Engineer: What surface of the target does this nanobody cover?

Analyst: It covers a mostly helical face of a STAS domain-containing protein from Actinomadura, where hydrophobic side chains lie among polar and positively charged ones. Every structure and outcome we discuss is a computed prediction, with no assay behind it.

Engineer: The target sequence is: MTASPSALPLGPRLRVDMAAAGPWIVIELFGELDLATVPALMEQAETAIAMTGAPWLALDLSQVSFCDSSGLNAFIRLWKHLRKVRGELALLRPHRRVFNLLERTGLDGVMQICDTLPA

The starting nanobody, numbered sequentially rather than by an antibody scheme, is: QVQLQESGGGLVQAGGSLRLSCKASGITSSLNMLTWYRQAPGKERELVALIMPGDLTLTVDSVKGRFTISRDNVQNTVYLEMNNLKPEDTAVYYCNAFDAGLELSYWGQGTQVTVSS

The predicted pose of the binder on its target:
């Protein structure tokens, strides 16, 4: 009988945690935003919107290492939904590379991007 | 090499309509995000509307309900339908294509829209 060392299972390429910061529901994102991982973000965010009705929702991007057009698509979908229900969306602490993507697509002129959550 | 050519601008009276077209050639990726910007005299260039792969769109509040972005993937053309035009819509309108995979942005030369009161 061979006892294999336990290989730690590779976690999903995106981990999604939820936290609160004052009036904000904060979705903490760890990893990569792409076609395969965006559904995990959308599930948590849409659940938060459905449960609260008009949330102040922040996506904490400080641990997001990669974001492509699927990630931008997700941000646009959430932005549109939150405006429809009179909630708020903030993009919190994107790294330079993610911020440059937002800037080059013009979304930095549309979406609230910040280092600290507004009161 | 991607090239963008806008057309359809012109002079129109307030309340009128125009349809802008932007024909793209040399598109090599389905990841292109296609955007209309405008720049009025003395103002910064601003986003007007965008369309993502898969046809998700965003339209800024100042033109919501009046402007509609769409595209025809067979003809590689993006459109901006502009209804109920106002003098403040007067600007040069630019088409932009952004390929997120290559991280490259491409611009058209622009087309003038003038809305008289």
């Amino acid at each position: 009988m061979t006892a294999s060392p336990s290989a730690l299972p590779l976690g999903p390429r995106l981990r999604v945690d939820m936290a609160a910061a004052g009036p904000w529901i904060v979705i903490e994102l760890f990893g990569e935003l792409d076609l395969a991982t965006v559904p995990a973000l959308m599930e948590q965010a849409e659940t938060a919107i459905a449960m609260t009705g008009a949330p102040w929702l922040a996506l904490d991007l400080s641990q997001v290492s990669f974001c492509d057009s699927s990630g931008l698509n997700a941000f646009i979908r959430l932005w549109k939904h939150l405006r429809k229900v009179r909630g708020e969306l903030a993009l919190l602490r994107p790294h330079r590379r993610v911020f440059n993507l937002l800037e080059r697509t013009g979304l930095d002129g549309v979406m609230q991007i910040c280092d600290t959550l507004p009161a | 090499q991607v090239q963008l050519q806008e057309s359809g601008g012109g002079l129109v009276q307030a309340g009128g309509s125009l349809r802008l077209s932007c024909k793209a050639s040399g598109i090599t990726s389905s990841l292109n995000m296609l955007t209309w910007y405008r720049q009025a005299p003395g103002k910064e260039r601003e986003l007007v509307a965008l369309i993502m792969p898969g046809d998700l769109t965003l339209t800024v509040d100042s033109v919501k309900g009046r402007f509609t972005i769409s595209r025809d993937n067979v003809q590689n053309t993006v459109y901006l339908e502009m209804n109920n035009l106002k003098p403040e819509d007067t600007a040069v309108y630019y088409c932009n294509a952004f390929d997120a995979g290559l991280e490259l942005s491409y611009w058209g030369q622009g087309t003038q829209v003038t809305v008289s009161s």

Each trial alters the template, meaning the best design so far. What happens when the first swaps binder leucine 50 to aspartate and glutamate 103 to leucine?

Analyst: It ranks far worse, with no reliable pose. In the template, Leu50 of CDR2 rests against target Leu107, and Glu103 of CDR3 forms salt bridges with target Arg97 and Arg104. Burying a charge or losing those bridges could each hurt, but the swaps can't be separated here.

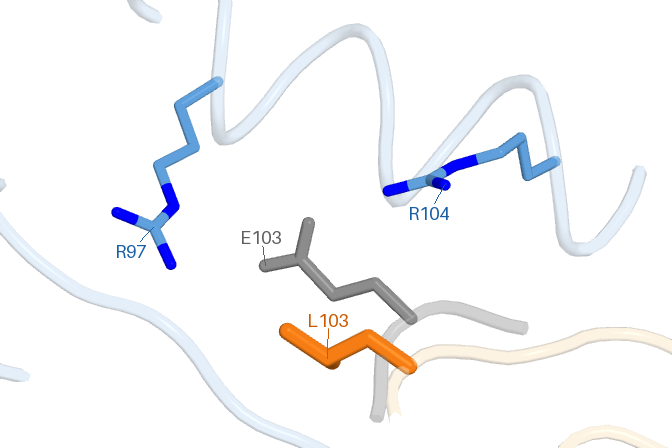
Glutamate 103 to leucine, overlaid on the earlier pose near target Arg97 and Arg104, with the old side chain gray, the new one orange and target residues blue. Here and below, any dashes link polar atoms that lie close in one sampled model; only those that persist from model to model count as bonds in the text.

Engineer: What about alanine 100 to glutamate, in CDR3?

Analyst: That ranks better and becomes the template. Alanine only grazes target Ser69 and Leu101, whereas glutamate hydrogen-bonds to Ser69, including its backbone, and lies against target Asp68. Those bonds seem to outweigh the like charges. Framework Leu47 also gains contact with target Val110.

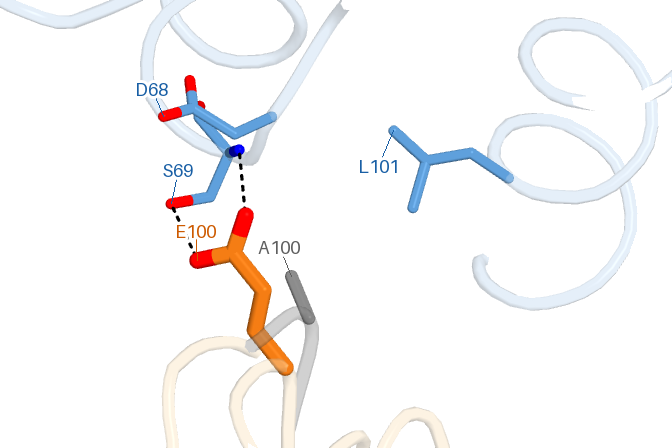
Alanine 100 to glutamate, with target Asp68, Ser69 and Leu101.

Engineer: And leucine 50 to glutamine?

Analyst: The design ranks better, so Gln50 is carried forward. It trades packing against target Leu107 for a hydrogen bond to the backbone of target Thr105. A neutral amide apparently suits this spot because it finds a polar partner.

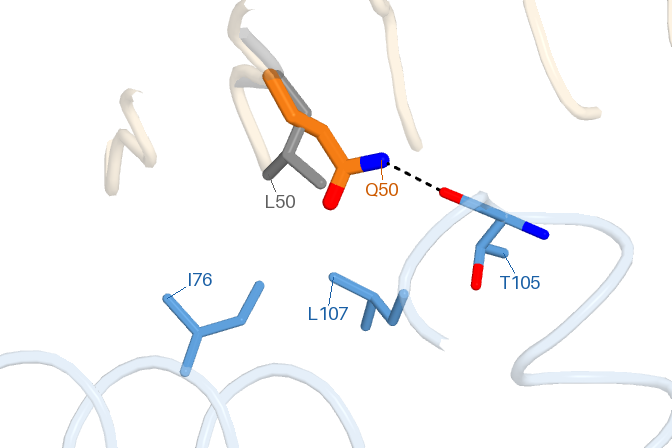
Leucine 50 to glutamine, with target Ile76, Thr105 and Leu107.

Engineer: How does glutamate 100 to arginine fare?

Analyst: It ranks far worse, and no dependable pose emerges. A positive charge looks attractive beside target Asp68, but arginine is bulkier and can't accept hydrogen bonds from target Ser69 as glutamate can, which may matter more.

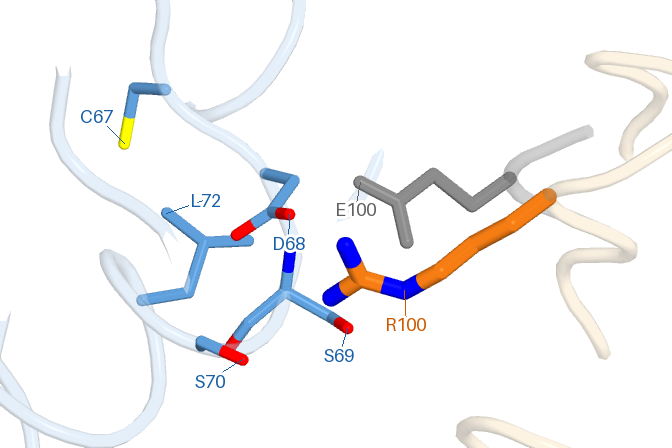
Glutamate 100 to arginine, overlaid on the earlier pose near target Asp68, Ser69 and Ser70.

Engineer: And glutamate 100 to lysine?

Analyst: Lysine also ranks far worse, without a trustworthy pose. It is slimmer than arginine but likewise a donor, which suggests that pairing with target Ser69 counts for more than matching the charge of Asp68. Glu100 stays.

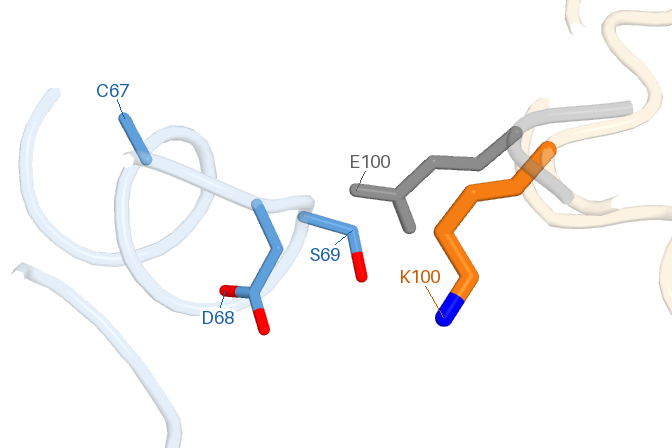
Glutamate 100 to lysine, overlaid on the earlier pose near target Cys67, Asp68 and Ser69.

Engineer: What does leucine 56 to arginine do in CDR2?

Analyst: The variant ranks far worse and can't be placed with confidence. Leu56 nestles against target Asn73, Ile76 and Arg77. Arginine would probably spoil that fit and bring positive charge close to target Arg77 and Lys80.

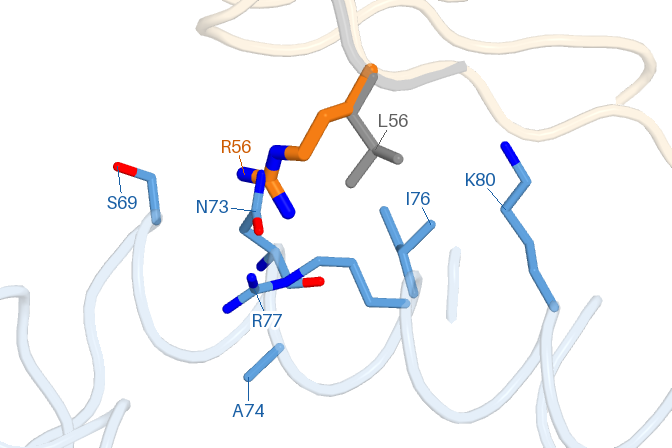
Leucine 56 to arginine, overlaid on the earlier pose near target Asn73, Ile76, Arg77 and Lys80.

Engineer: Suppose we combine leucine 34 to threonine with glycine 54 to aspartate?

Analyst: Together they rank far better, and both enter the template. Position 34, in CDR1, has no lasting target contact before or after. In CDR2, Asp54 hydrogen-bonds to target Asn73, where glycine offered nothing steady, although binder Glu103 loses its salt bridge to target Arg104. This trial alone can't divide the credit.

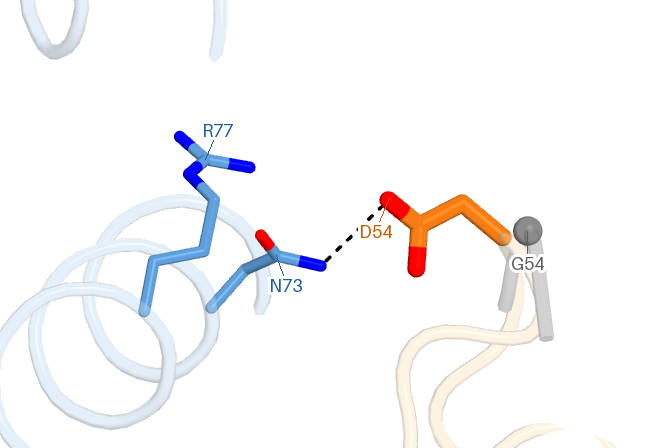
Glycine 54 to aspartate, with target Asn73 and Arg77.

Engineer: What comes of phenylalanine 98 to methionine, in CDR3?

Analyst: It ranks better and is kept. Methionine retains the ring's contacts with target Arg104 and Thr105 but not Leu101. Binder Leu102 now settles against target Ser69 and Leu101 and makes a backbone hydrogen bond to Arg104. Meanwhile, binder Glu100 loses its contacts with target Asp68 and the Ser69 backbone. The slimmer side chain may let the loop sit more comfortably.

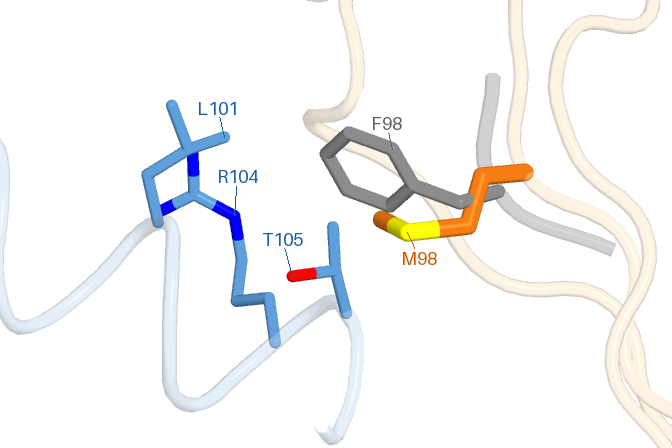
Phenylalanine 98 to methionine, with target Leu101, Arg104 and Thr105.

Engineer: How about glutamate 103 to proline with serine 105 to lysine?

Analyst: That pair ranks far worse. In the current template Glu103 again forms a salt bridge with target Arg104, which proline merely brushes. Unlike serine, Lys105 reaches Arg104, lying against it and hydrogen-bonding to its backbone, but binder Leu102 comes away from target Ser69 and Leu101. The lost bridge, a stiffer loop or the added positive charge could be responsible.

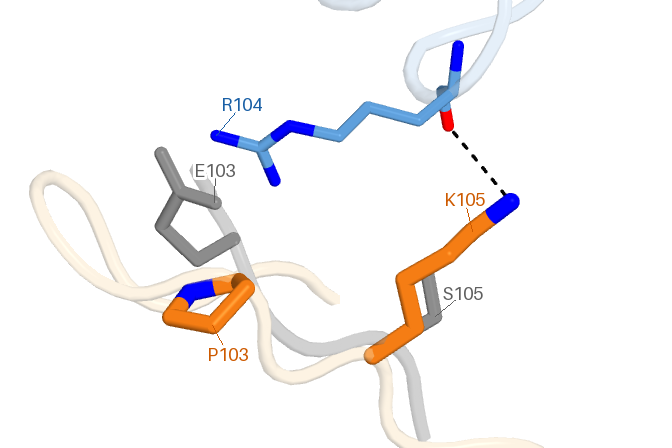
Glutamate 103 to proline and serine 105 to lysine, with target Arg104.

Engineer: What if we revert aspartate 54 to glycine?

Analyst: The reversion ranks worse, and the hydrogen bond to target Asn73 disappears. Since binder Thr34 is still present, this shows that Asp54 helps in its own right, though not that it supplies the whole earlier gain.

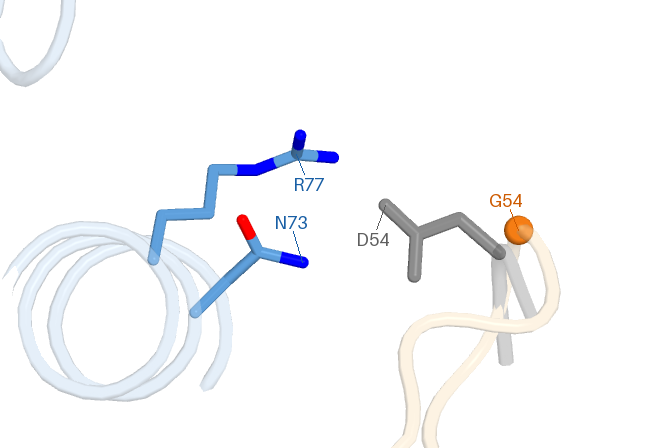
Aspartate 54 to glycine, with target Asn73 and Arg77.

Engineer: And methionine 98 to leucine?

Analyst: The two rank about level, so Met98 remains. Leucine keeps the contact with target Thr105 and drops the one with Arg104. Either nonaromatic hydrophobic side chain seems to serve.

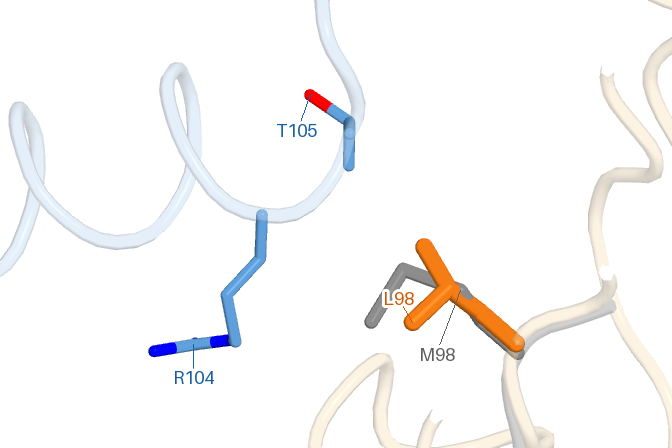
Methionine 98 to leucine, with target Arg104 and Thr105.

Engineer: Where does leucine 56 to phenylalanine land?

Analyst: It ranks far worse than the template. The ring still touches target Ile76 and Arg77 but exchanges Asn73 for Lys80. Binder Met52 also loses target Ile76, and binder Leu58 loses target Val110, so the extra bulk probably unsettles its neighbours.

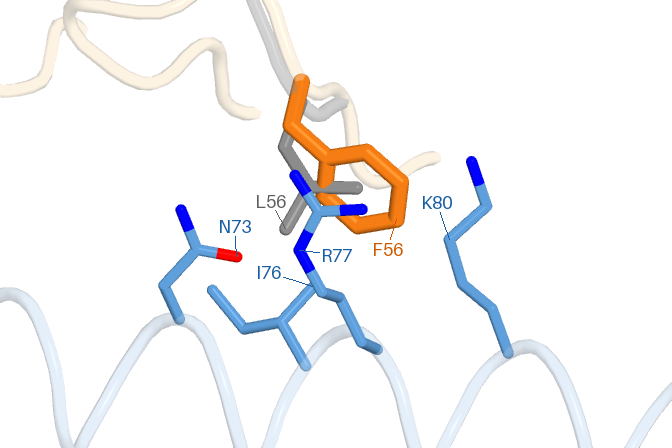
Leucine 56 to phenylalanine, with target Asn73, Ile76, Arg77 and Lys80.

Engineer: What about aspartate 54 to glutamate?

Analyst: Glutamate ranks worse. It has the same charge but forms no steady contact to replace the hydrogen bond with target Asn73. The shorter reach of aspartate appears to be what fits.

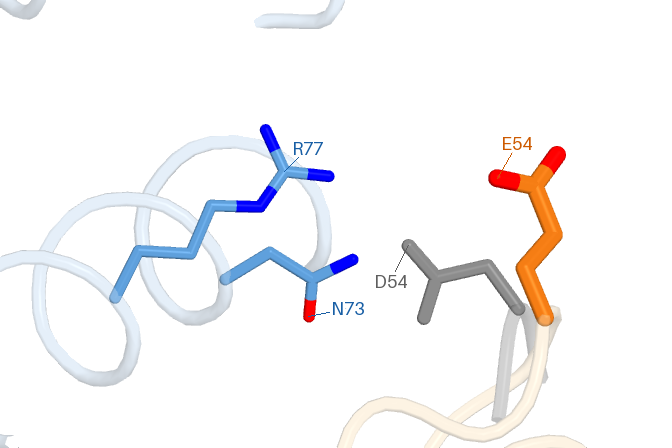
Aspartate 54 to glutamate, with target Asn73 and Arg77.

Engineer: And leucine 56 to aspartate together with serine 105 to threonine?

Analyst: This combination ranks far worse. Asp56 gains a salt bridge with target Lys80 but gives up leucine's packing against Asn73, Ile76 and Arg77, and binder Glu103 loses its bridge to target Arg104. Binder position 105 has no steady contact either way. The lost packing is a plausible cause, though neither swap is isolated.

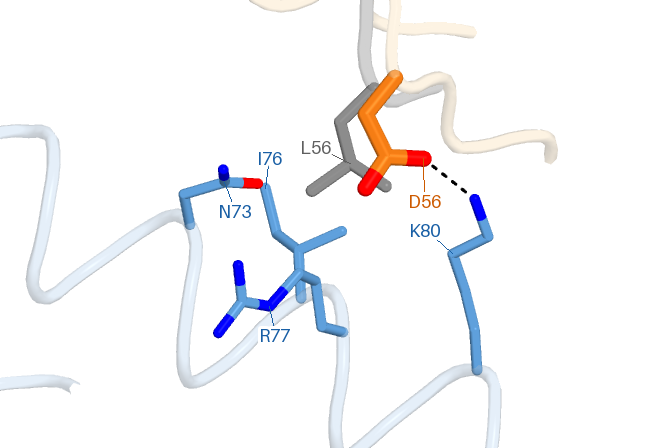
Leucine 56 to aspartate, with target Asn73, Ile76, Arg77 and Lys80.

Engineer: What happens with leucine 58 to proline, in CDR2?

Analyst: It ranks far worse, leaving no convincing pose. Leu58 fills a hydrophobic patch formed by target Ile76, Trp79 and Val110. Proline has less reach and constrains the backbone, which might also disturb the backbone hydrogen bond from neighbouring Thr57 to target Lys80.

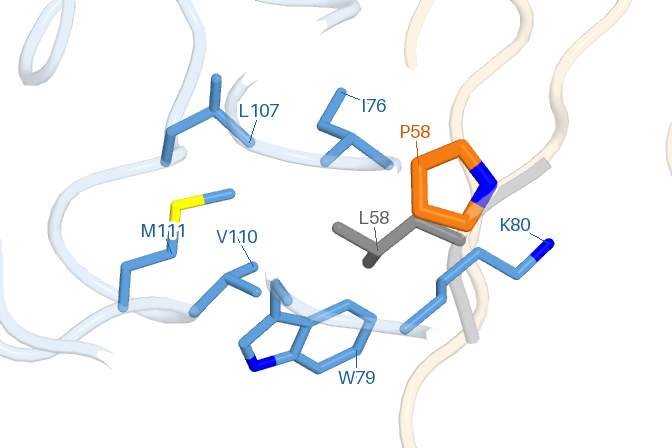
Leucine 58 to proline, overlaid on the earlier pose near target Ile76, Trp79, Lys80 and Val110.

Engineer: And leucine 56 to glutamine?

Analyst: Glutamine ranks worse, so Leu56 stays. It preserves contact with target Asn73 and Ile76 and adds a hydrogen bond to Lys80, but loses Arg77. Given the other swaps here, the site seems to need both leucine's size and its hydrophobicity.

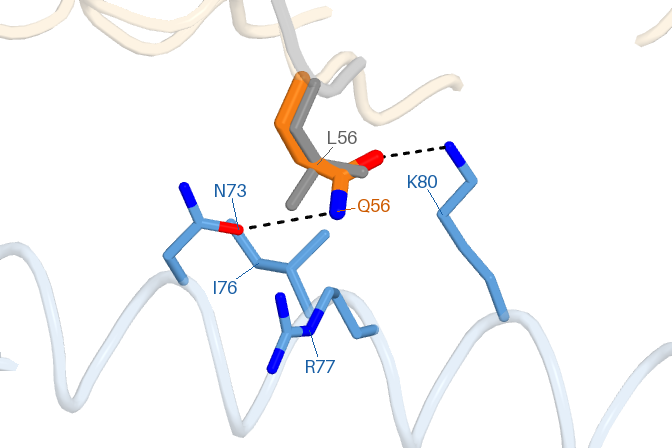
Leucine 56 to glutamine, with target Asn73, Ile76, Arg77 and Lys80.

Engineer: Which design comes out best overall?

Analyst: The one carrying Thr34, Gln50, Asp54, Met98 and Glu100. It ranks far better than the start, with a confidently predicted interface. Its sequence is: QVQLQESGGGLVQAGGSLRLSCKASGITSSLNMTTWYRQAPGKERELVAQIMPDDLTLTVDSVKGRFTISRDNVQNTVYLEMNNLKPEDTAVYYCNAMDEGLELSYWGQGTQVTVSS

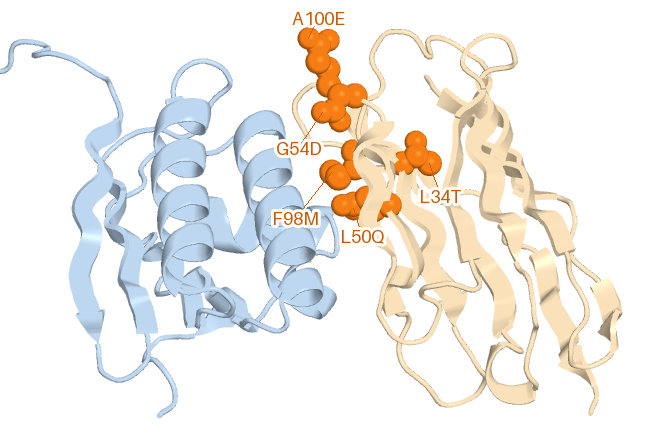
The whole final complex, with the target pale blue, the binder pale orange and side chains that differ from the start as orange spheres.

Engineer: So what does this target want from a binder?

Analyst: The predictions favor a hydrophobic CDR2 core, with Met52, Leu56 and Leu58 around target Ile76, and Leu58 also reaching Trp79 and Val110. Beside it, they favor well-placed hydrogen bonds, from Gln50 to the backbone of target Thr105 and from Asp54 to target Asn73. The framework adds Tyr37 and Leu47 against target Gly106, and Asp61 paired with target Arg83.

In CDR3, they favor methionine or leucine at 98 against target Thr105, with Leu102 on target Leu101 and Glu103 facing target Arg104, although position 103 is never changed alone. Glutamate is the preferred residue tried at 100, yet it is not among the final design's main contacts. The predictions argue against arginine or lysine at 100, bulky, charged or polar replacements for Leu56, proline at 58, and lengthening or removing the side chain of Asp54.